# Fitting a minibinder to an FMN reductase

A protein surface that mixes oily side chains with charged ones poses a chemical problem: a binder has to cover the former without stripping water from the latter, unless it offers a polar partner in return. The target here, an NADPH-dependent FMN reductase, presented such a surface to an 81-residue helical minibinder.

Target sequence: MKKIMILNGAARKKGNTAGLINSFKEGALSSGNEIREFYLQTMNIKGCLGCLTCIENNGKCIQEDDMKEVCEAFNWADVLVFASPVYFGTITGTLKTAIDRLYSEYNPRKVSKIKKETVLIMTAGAPIYEIPLMWYSIFERFMGWKNLGSILGSEKIEEAKNLGKSIK

Starting binder: GSESSLSVLLSRFQKVLDSEYFDRFAEVYRNGGDVEKMRKVLKELEKDDPELHEAFKQLLIFHFGVDDDDEDGLFSKVLRN

Here is the predicted structure of the unmutated complex.
Amino acid sequence: MKKIMILNGAARKKGNTAGLINSFKEGALSSGNEIREFYLQTMNIKGCLGCLTCIENNGKCIQEDDMKEVCEAFNWADVLVFASPVYFGTITGTLKTAIDRLYSEYNPRKVSKIKKETVLIMTAGAPIYEIPLMWYSIFERFMGWKNLGSILGSEKIEEAKNLGKSIK
Amino acid sequence: GSESSLSVLLSRFQKVLDSEYFDRFAEVYRNGGDVEKMRKVLKELEKDDPELHEAFKQLLIFHFGVDDDDEDGLFSKVLRN
């Protein structure tokens, strides 16, 4: 049984990205996993200030907003799912904002050996994912996280379910 | 040639990601980011494969940013201190 956090970066609650997320959740729940999903579009999350205060504040950001719940879920989770449509060649600004703010949890001066597994879910109007995939590869490799798989394309409904089911 | 500059850049970044130097550098980063240890990895790479070393520096600028006007930017922390 794994604890799964889903960061849903889609602008619309009902759409192609949501379809893949729901299929993934169906599979993951069928294997006995626990899920917390964050639909970021409706959350009050401000951009990172770049102030580095969290490094001196025991890994806690000084901004008081909905990132508190996201950070708590991050520490709870074994598996991180990043889900987004492609907007302007990469992930949504909404998702990126949350990722920037999570710096308080995975900055290099925090001595934690954070062991996470990851899943990437993306949709696009054209099947061109090279830019977000390169960014994502660099990002997760610097963190030392293990990629469990990537679902790229709204038609990959069964693949998303199977990937979720494979998490045990 | 007919290949796009983006395709070439991504190929160079992939070679960096596939290298043992990236694994060593990233491990130091994850364990507190000791600047001297990270510099050592880059100096060894520069000696062993200067072209890959240049690609590695470009990847670091891409990932951490390029604000070097105050010497305390992200890249400056990796290389200076």

Nothing was measured: the structures were computed, and every judgment of binding was inferred from them.

At the start, the binder lay across a target helix bearing M134, I138, R141 and F142. Each step made substitutions in the template, meaning the best design so far. Residues below belong to the binder unless assigned to the target.

## Around target R141 and F142

In step 1, the F22I and G73S variant was predicted to bind about as well as the template, and was not adopted. Isoleucine rested against target R141 and F142 just as phenylalanine had, suggesting that a ring was dispensable there. Position 73 made no lasting contact in either form.

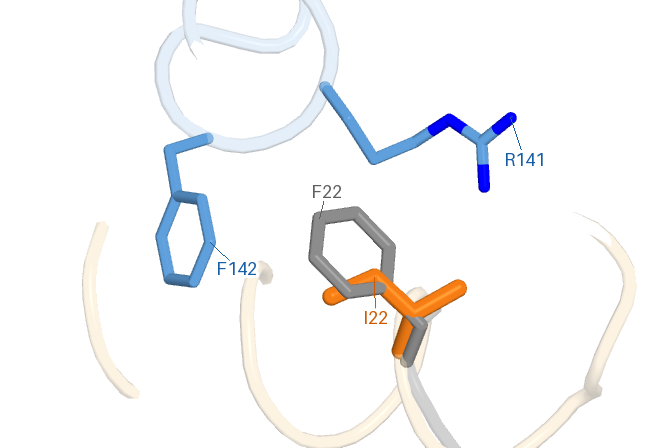
F22I beside target R141 and F142, with the old side chain gray, the new one orange and target residues blue. Throughout, dashed lines are the polar contacts of just the one model drawn; a bond that most other predictions lack is treated as absent in the text.

Step 2 combined F22W, D23G, G32E and H63S, which lowered predicted affinity and were discarded. In the template, D23 formed a salt bridge with target R141, and H63 lay against target I138, F139 and F142. Losing that charge and bulk could have hurt, but the variant could not be placed reliably and no substitution was tested alone.

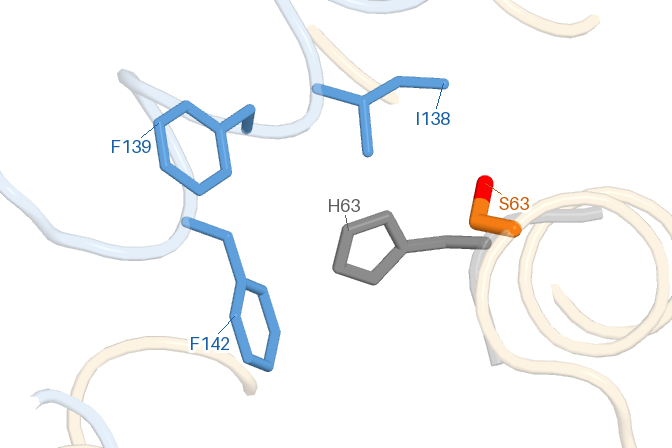
H63S with target I138, F139 and F142.

Carrying L10I, L17S, F22Y and Y29F, the step 3 binder underperformed the template in modelled binding and was dropped. All four original residues had touched the target, including L17 at target I138 and Y29 at target P108 and F142. The variant's placement was uncertain, leaving the cause unresolved.

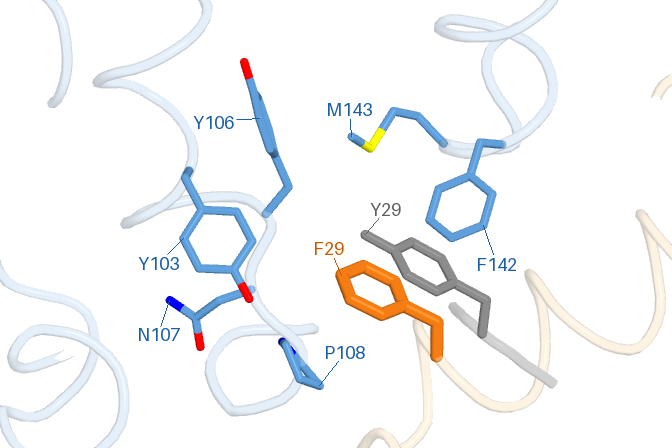
Y29F among target residues including Y103, P108 and F142.

## Along the target helix, from E130 to F142

For L10F, in step 4, the prediction was improved binding, and this variant became the template. Leucine had touched target E130 and M134; phenylalanine kept both and also reached target I131. The larger ring probably covered more of this nonpolar patch.

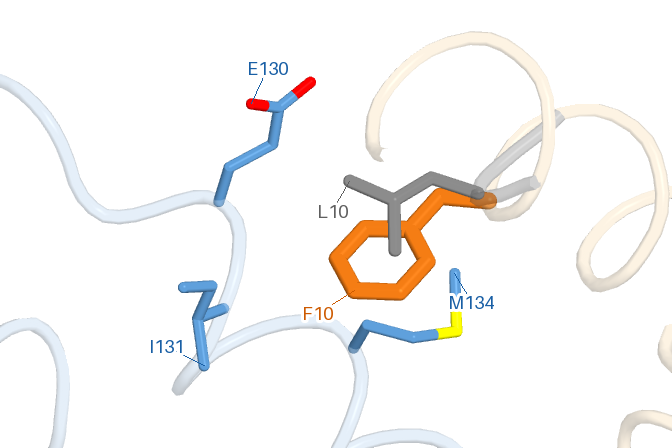
L10F with target E130, I131 and M134.

The F64L variant of step 5 was predicted to bind less well, so F64 stayed. Its ring had leaned on target F142, whereas the leucine variant had no dependable bound arrangement. Since leucine is also hydrophobic, the ring's reach or flat face may have mattered.

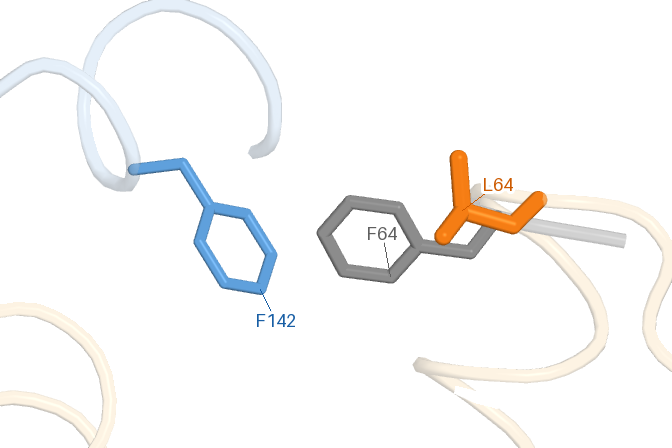
F64L beside target F142.

In step 6, F10L, A26T, I61S and H63F together kept predicted affinity near baseline, and the template stood. L10 gave up target I131, while T26 added target R141, F63 added target W135, and the unchanged L17 reached target M134. Position 61 had no stable contact. Gains and losses may have cancelled.

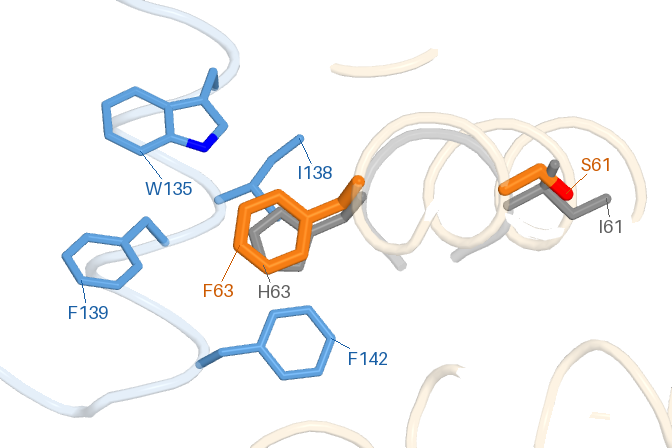
H63F and I61S, with target W135, I138, F139 and F142.

## The target's loops and the neighbouring helix

With G32I and L79M, the step 7 binder fell short of the template in predicted binding and was set aside. The backbone hydrogen bond from position 32 to target P108 survived. L79's backbone hydrogen bond to target Y103 did not, and M79 only grazed target L52, I55, Y103 and P108. That loss was a plausible cause, though replacing a flexible loop glycine could also have introduced strain.

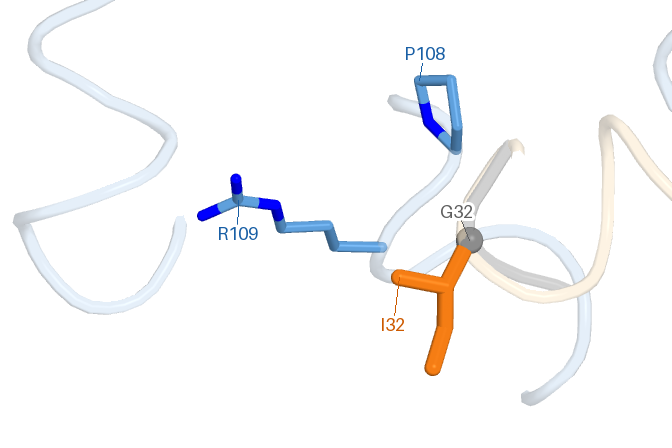
G32I near target P108 and R109.

Step 8 paired L17E with R30H; modelled binding was severely impaired, and neither was kept. L17 had covered target I138 and R141. R30 had stretched along target V111, F142, M143 and G144, with hydrogen bonds to target S112 and R141. No reliable complex emerged, but a charge beside a hydrophobic patch and the loss of arginine's reach were both possible costs.

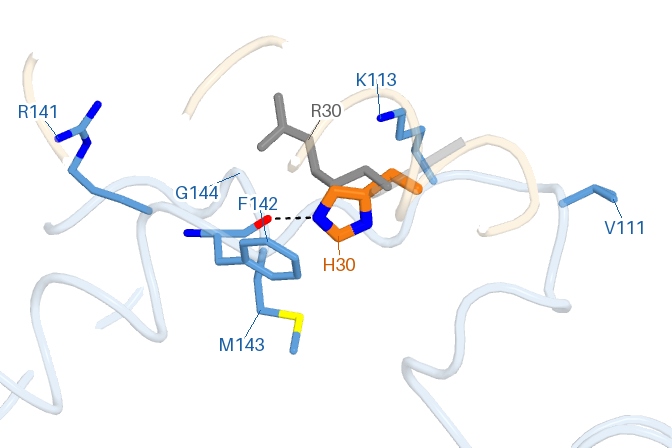
R30H with target V111, R141, F142, M143 and G144.

The F64R and R80Y variant of step 9 was expected to bind more weakly and was rejected. F64 had contacted target F142, and R80 target L52; where their replacements sat was unclear. The result agreed with a preference for a ring at position 64, without separating the two substitutions.

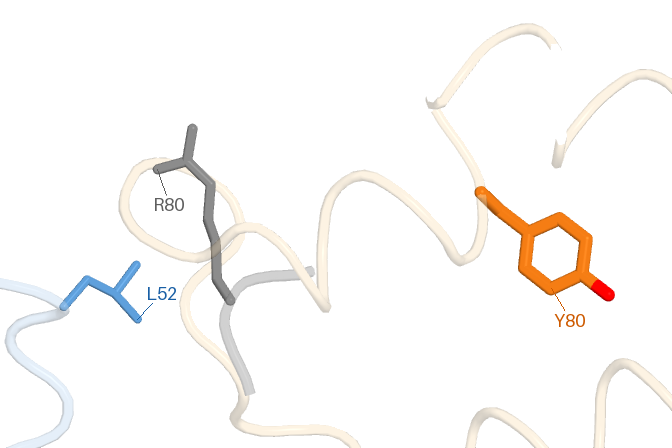
R80Y near target L52, with the variant laid onto the earlier design's pose.

## The flanks, at target I131 and L52

In step 10, F10R reduced predicted affinity, so F10 remained. Arginine might have paired with target E130, but the variant could not be positioned with confidence. Target I131 and M134, which the ring had also covered, probably suited a nonpolar partner better.

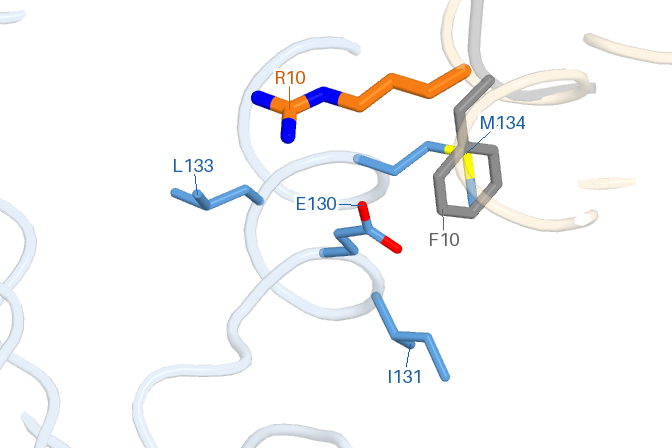
F10R with target E130, I131, L133 and M134.

The binder carrying R80H, in step 11, roughly matched the template in computed binding and did not replace it. Both side chains touched target L52, and L60 gained a contact with target F142 to no evident benefit. This tail position did not appear to require arginine.

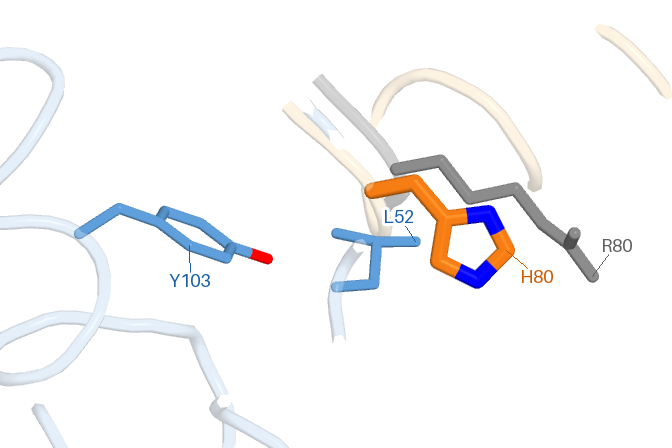
R80H near target L52 and Y103.

## The aromatic residues, target W135 and F142

For F22I with F62W, step 12 predicted improved binding, and both entered the template. I22 preserved the contacts with target R141 and F142. Where F62 had met only target I138, the broader tryptophan also spanned target M134 and W135. Meanwhile R30 lost a hydrogen bond to target S112, and H63 lost touch with target F142. Because F22I had appeared in a neutral variant in step 1, tryptophan was the likelier contributor, although it was never tested alone.

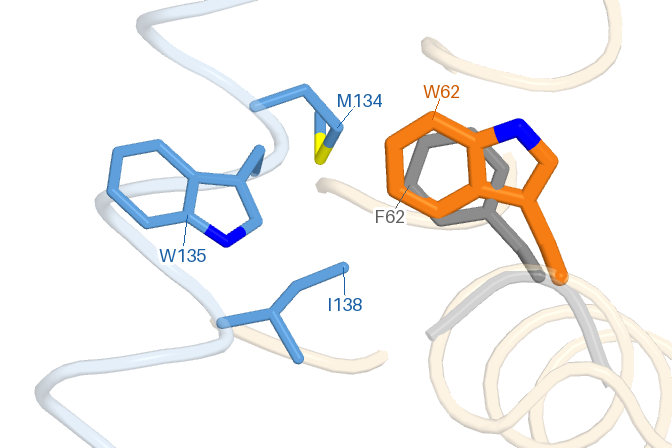
F62W with target M134, W135 and I138.

The D68P and K77M variant of step 13 was predicted to bind far better and became the template. K77 had made no persistent contact, but methionine settled against target F142, and its neighbour V78 reached target P108. Position 68 had no steady contact before or after, though proline may have stiffened its loop. The gain could not be apportioned between them.

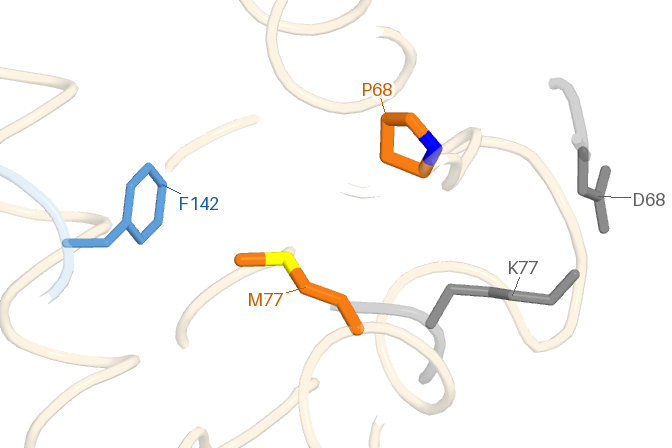
K77M and D68P, with target F142.

## Around target Y103 and P108

In step 14, Y29E lowered computed affinity and was not retained. Tyrosine had nestled against target P108 and F142, which glutamate scarcely brushed. The adjacent R30 also lost its contact with target V111 and its backbone pairing with target S112. A shorter, charged side chain was probably a poor match for these nonpolar rings.

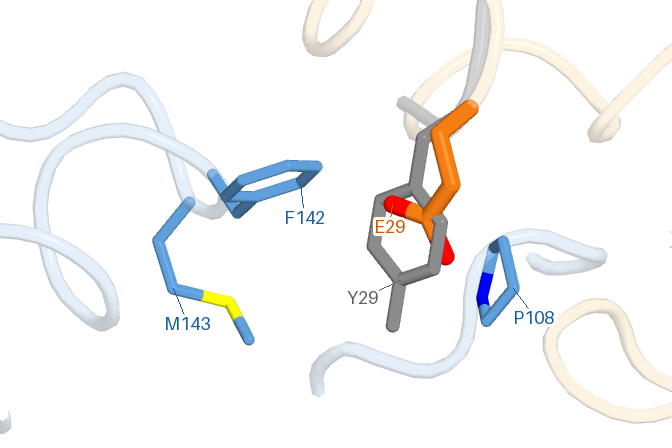
Y29E with target P108, F142 and M143.

Carrying A26T, L59M, V78L and R80Q, the step 15 binder outperformed the template in predicted binding and took its place. R80 had by then only skimmed the target, whereas Q80 hydrogen-bonded to the backbone of target D100 and lay against target Y103. T26 added target R141, while M59 and L78 kept their predecessors' partners. N81 gained target G50 and L52, although M77 left target F142. A better-seated tail may have helped, but the four substitutions were judged only together.

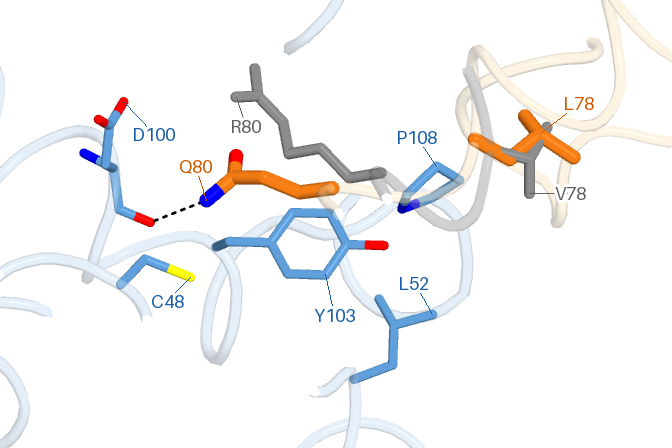
R80Q and V78L with target L52, D100, Y103 and P108.

## The binder's first helix and the wider interface

For L17Y, in step 16, the prediction was greatly impaired binding, so L17 stayed. Leucine had fitted against target I138 and R141, with a backbone hydrogen bond to the latter. The variant yielded no trustworthy arrangement; tyrosine may simply have been too bulky for the space.

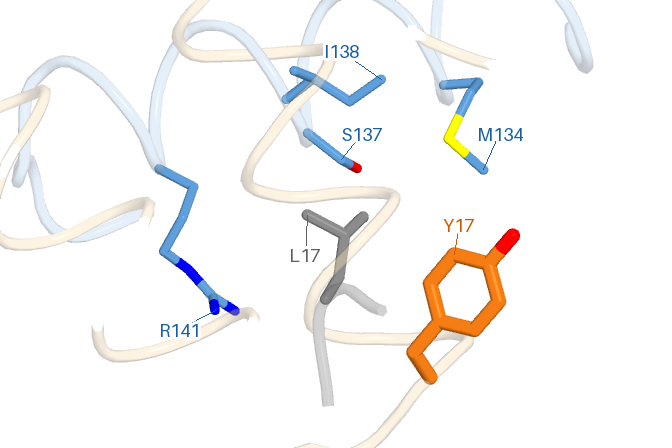
L17Y near target M134, S137, I138 and R141, with the variant laid onto the earlier design's pose.

The step 17 variant, with S7P, Y29E, F64R and L79T, was predicted to bind far worse and was discarded. S7 had hardly reached target E130, but proline can disrupt a helix. The other substitutions replaced side chains resting on target P108, F142 and L52. The new contacts could not be established, and only Y29E had been shown to be unfavorable alone.

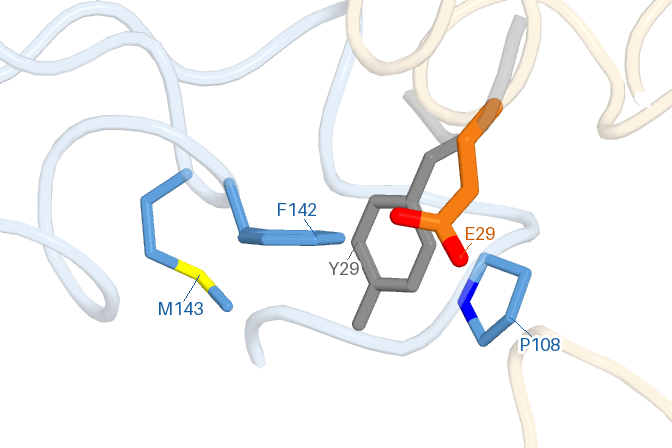
Y29E beside target P108, F142 and M143.

## What this target wants from a binder

The best design came from step 15 and carried L10F, F22I, A26T, L59M, F62W, D68P, K77M, V78L and R80Q. Its interface was modelled with confidence, and its predicted binding far exceeded that of the starting binder.

Final sequence: GSESSLSVLFSRFQKVLDSEYIDRFTEVYRNGGDVEKMRKVLKELEKDDPELHEAFKQMLIWHFGVDPDDEDGLFSMLLQN

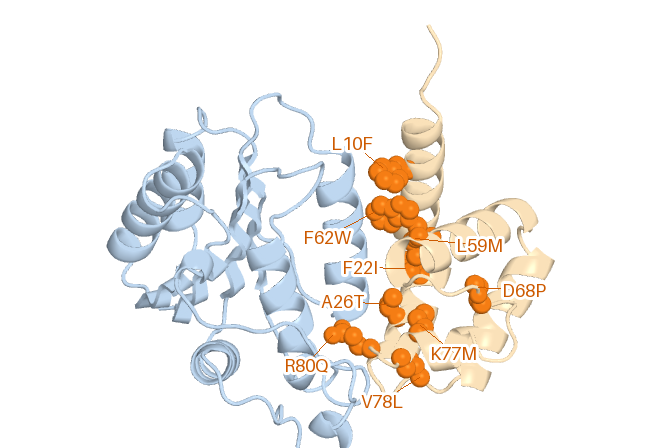
The final complex, with the target pale blue, the binder pale orange and side chains that differ from the start as orange spheres.

The predictions favored broad nonpolar coverage of the target helix: phenylalanine at position 10 over target I131 and M134, leucine at 17 against target I138, and probably tryptophan at 62 reaching target W135. Around target F142 they favored keeping the aromatic Y29 and F64, while position 22 accepted isoleucine. The best designs also carried P68 and M77 as a pair.

Polar contacts bordered this core in the preferred model, with D23 paired to target R141, R30 bonded to the target's backbone, and Q80 reaching target D100. The predictions argued against arginine at 10, glutamate at 29, tyrosine at 17 and loss of the ring at 64. Less directly, they discouraged small polar or charged residues at 17 and the removal of D23 or R30.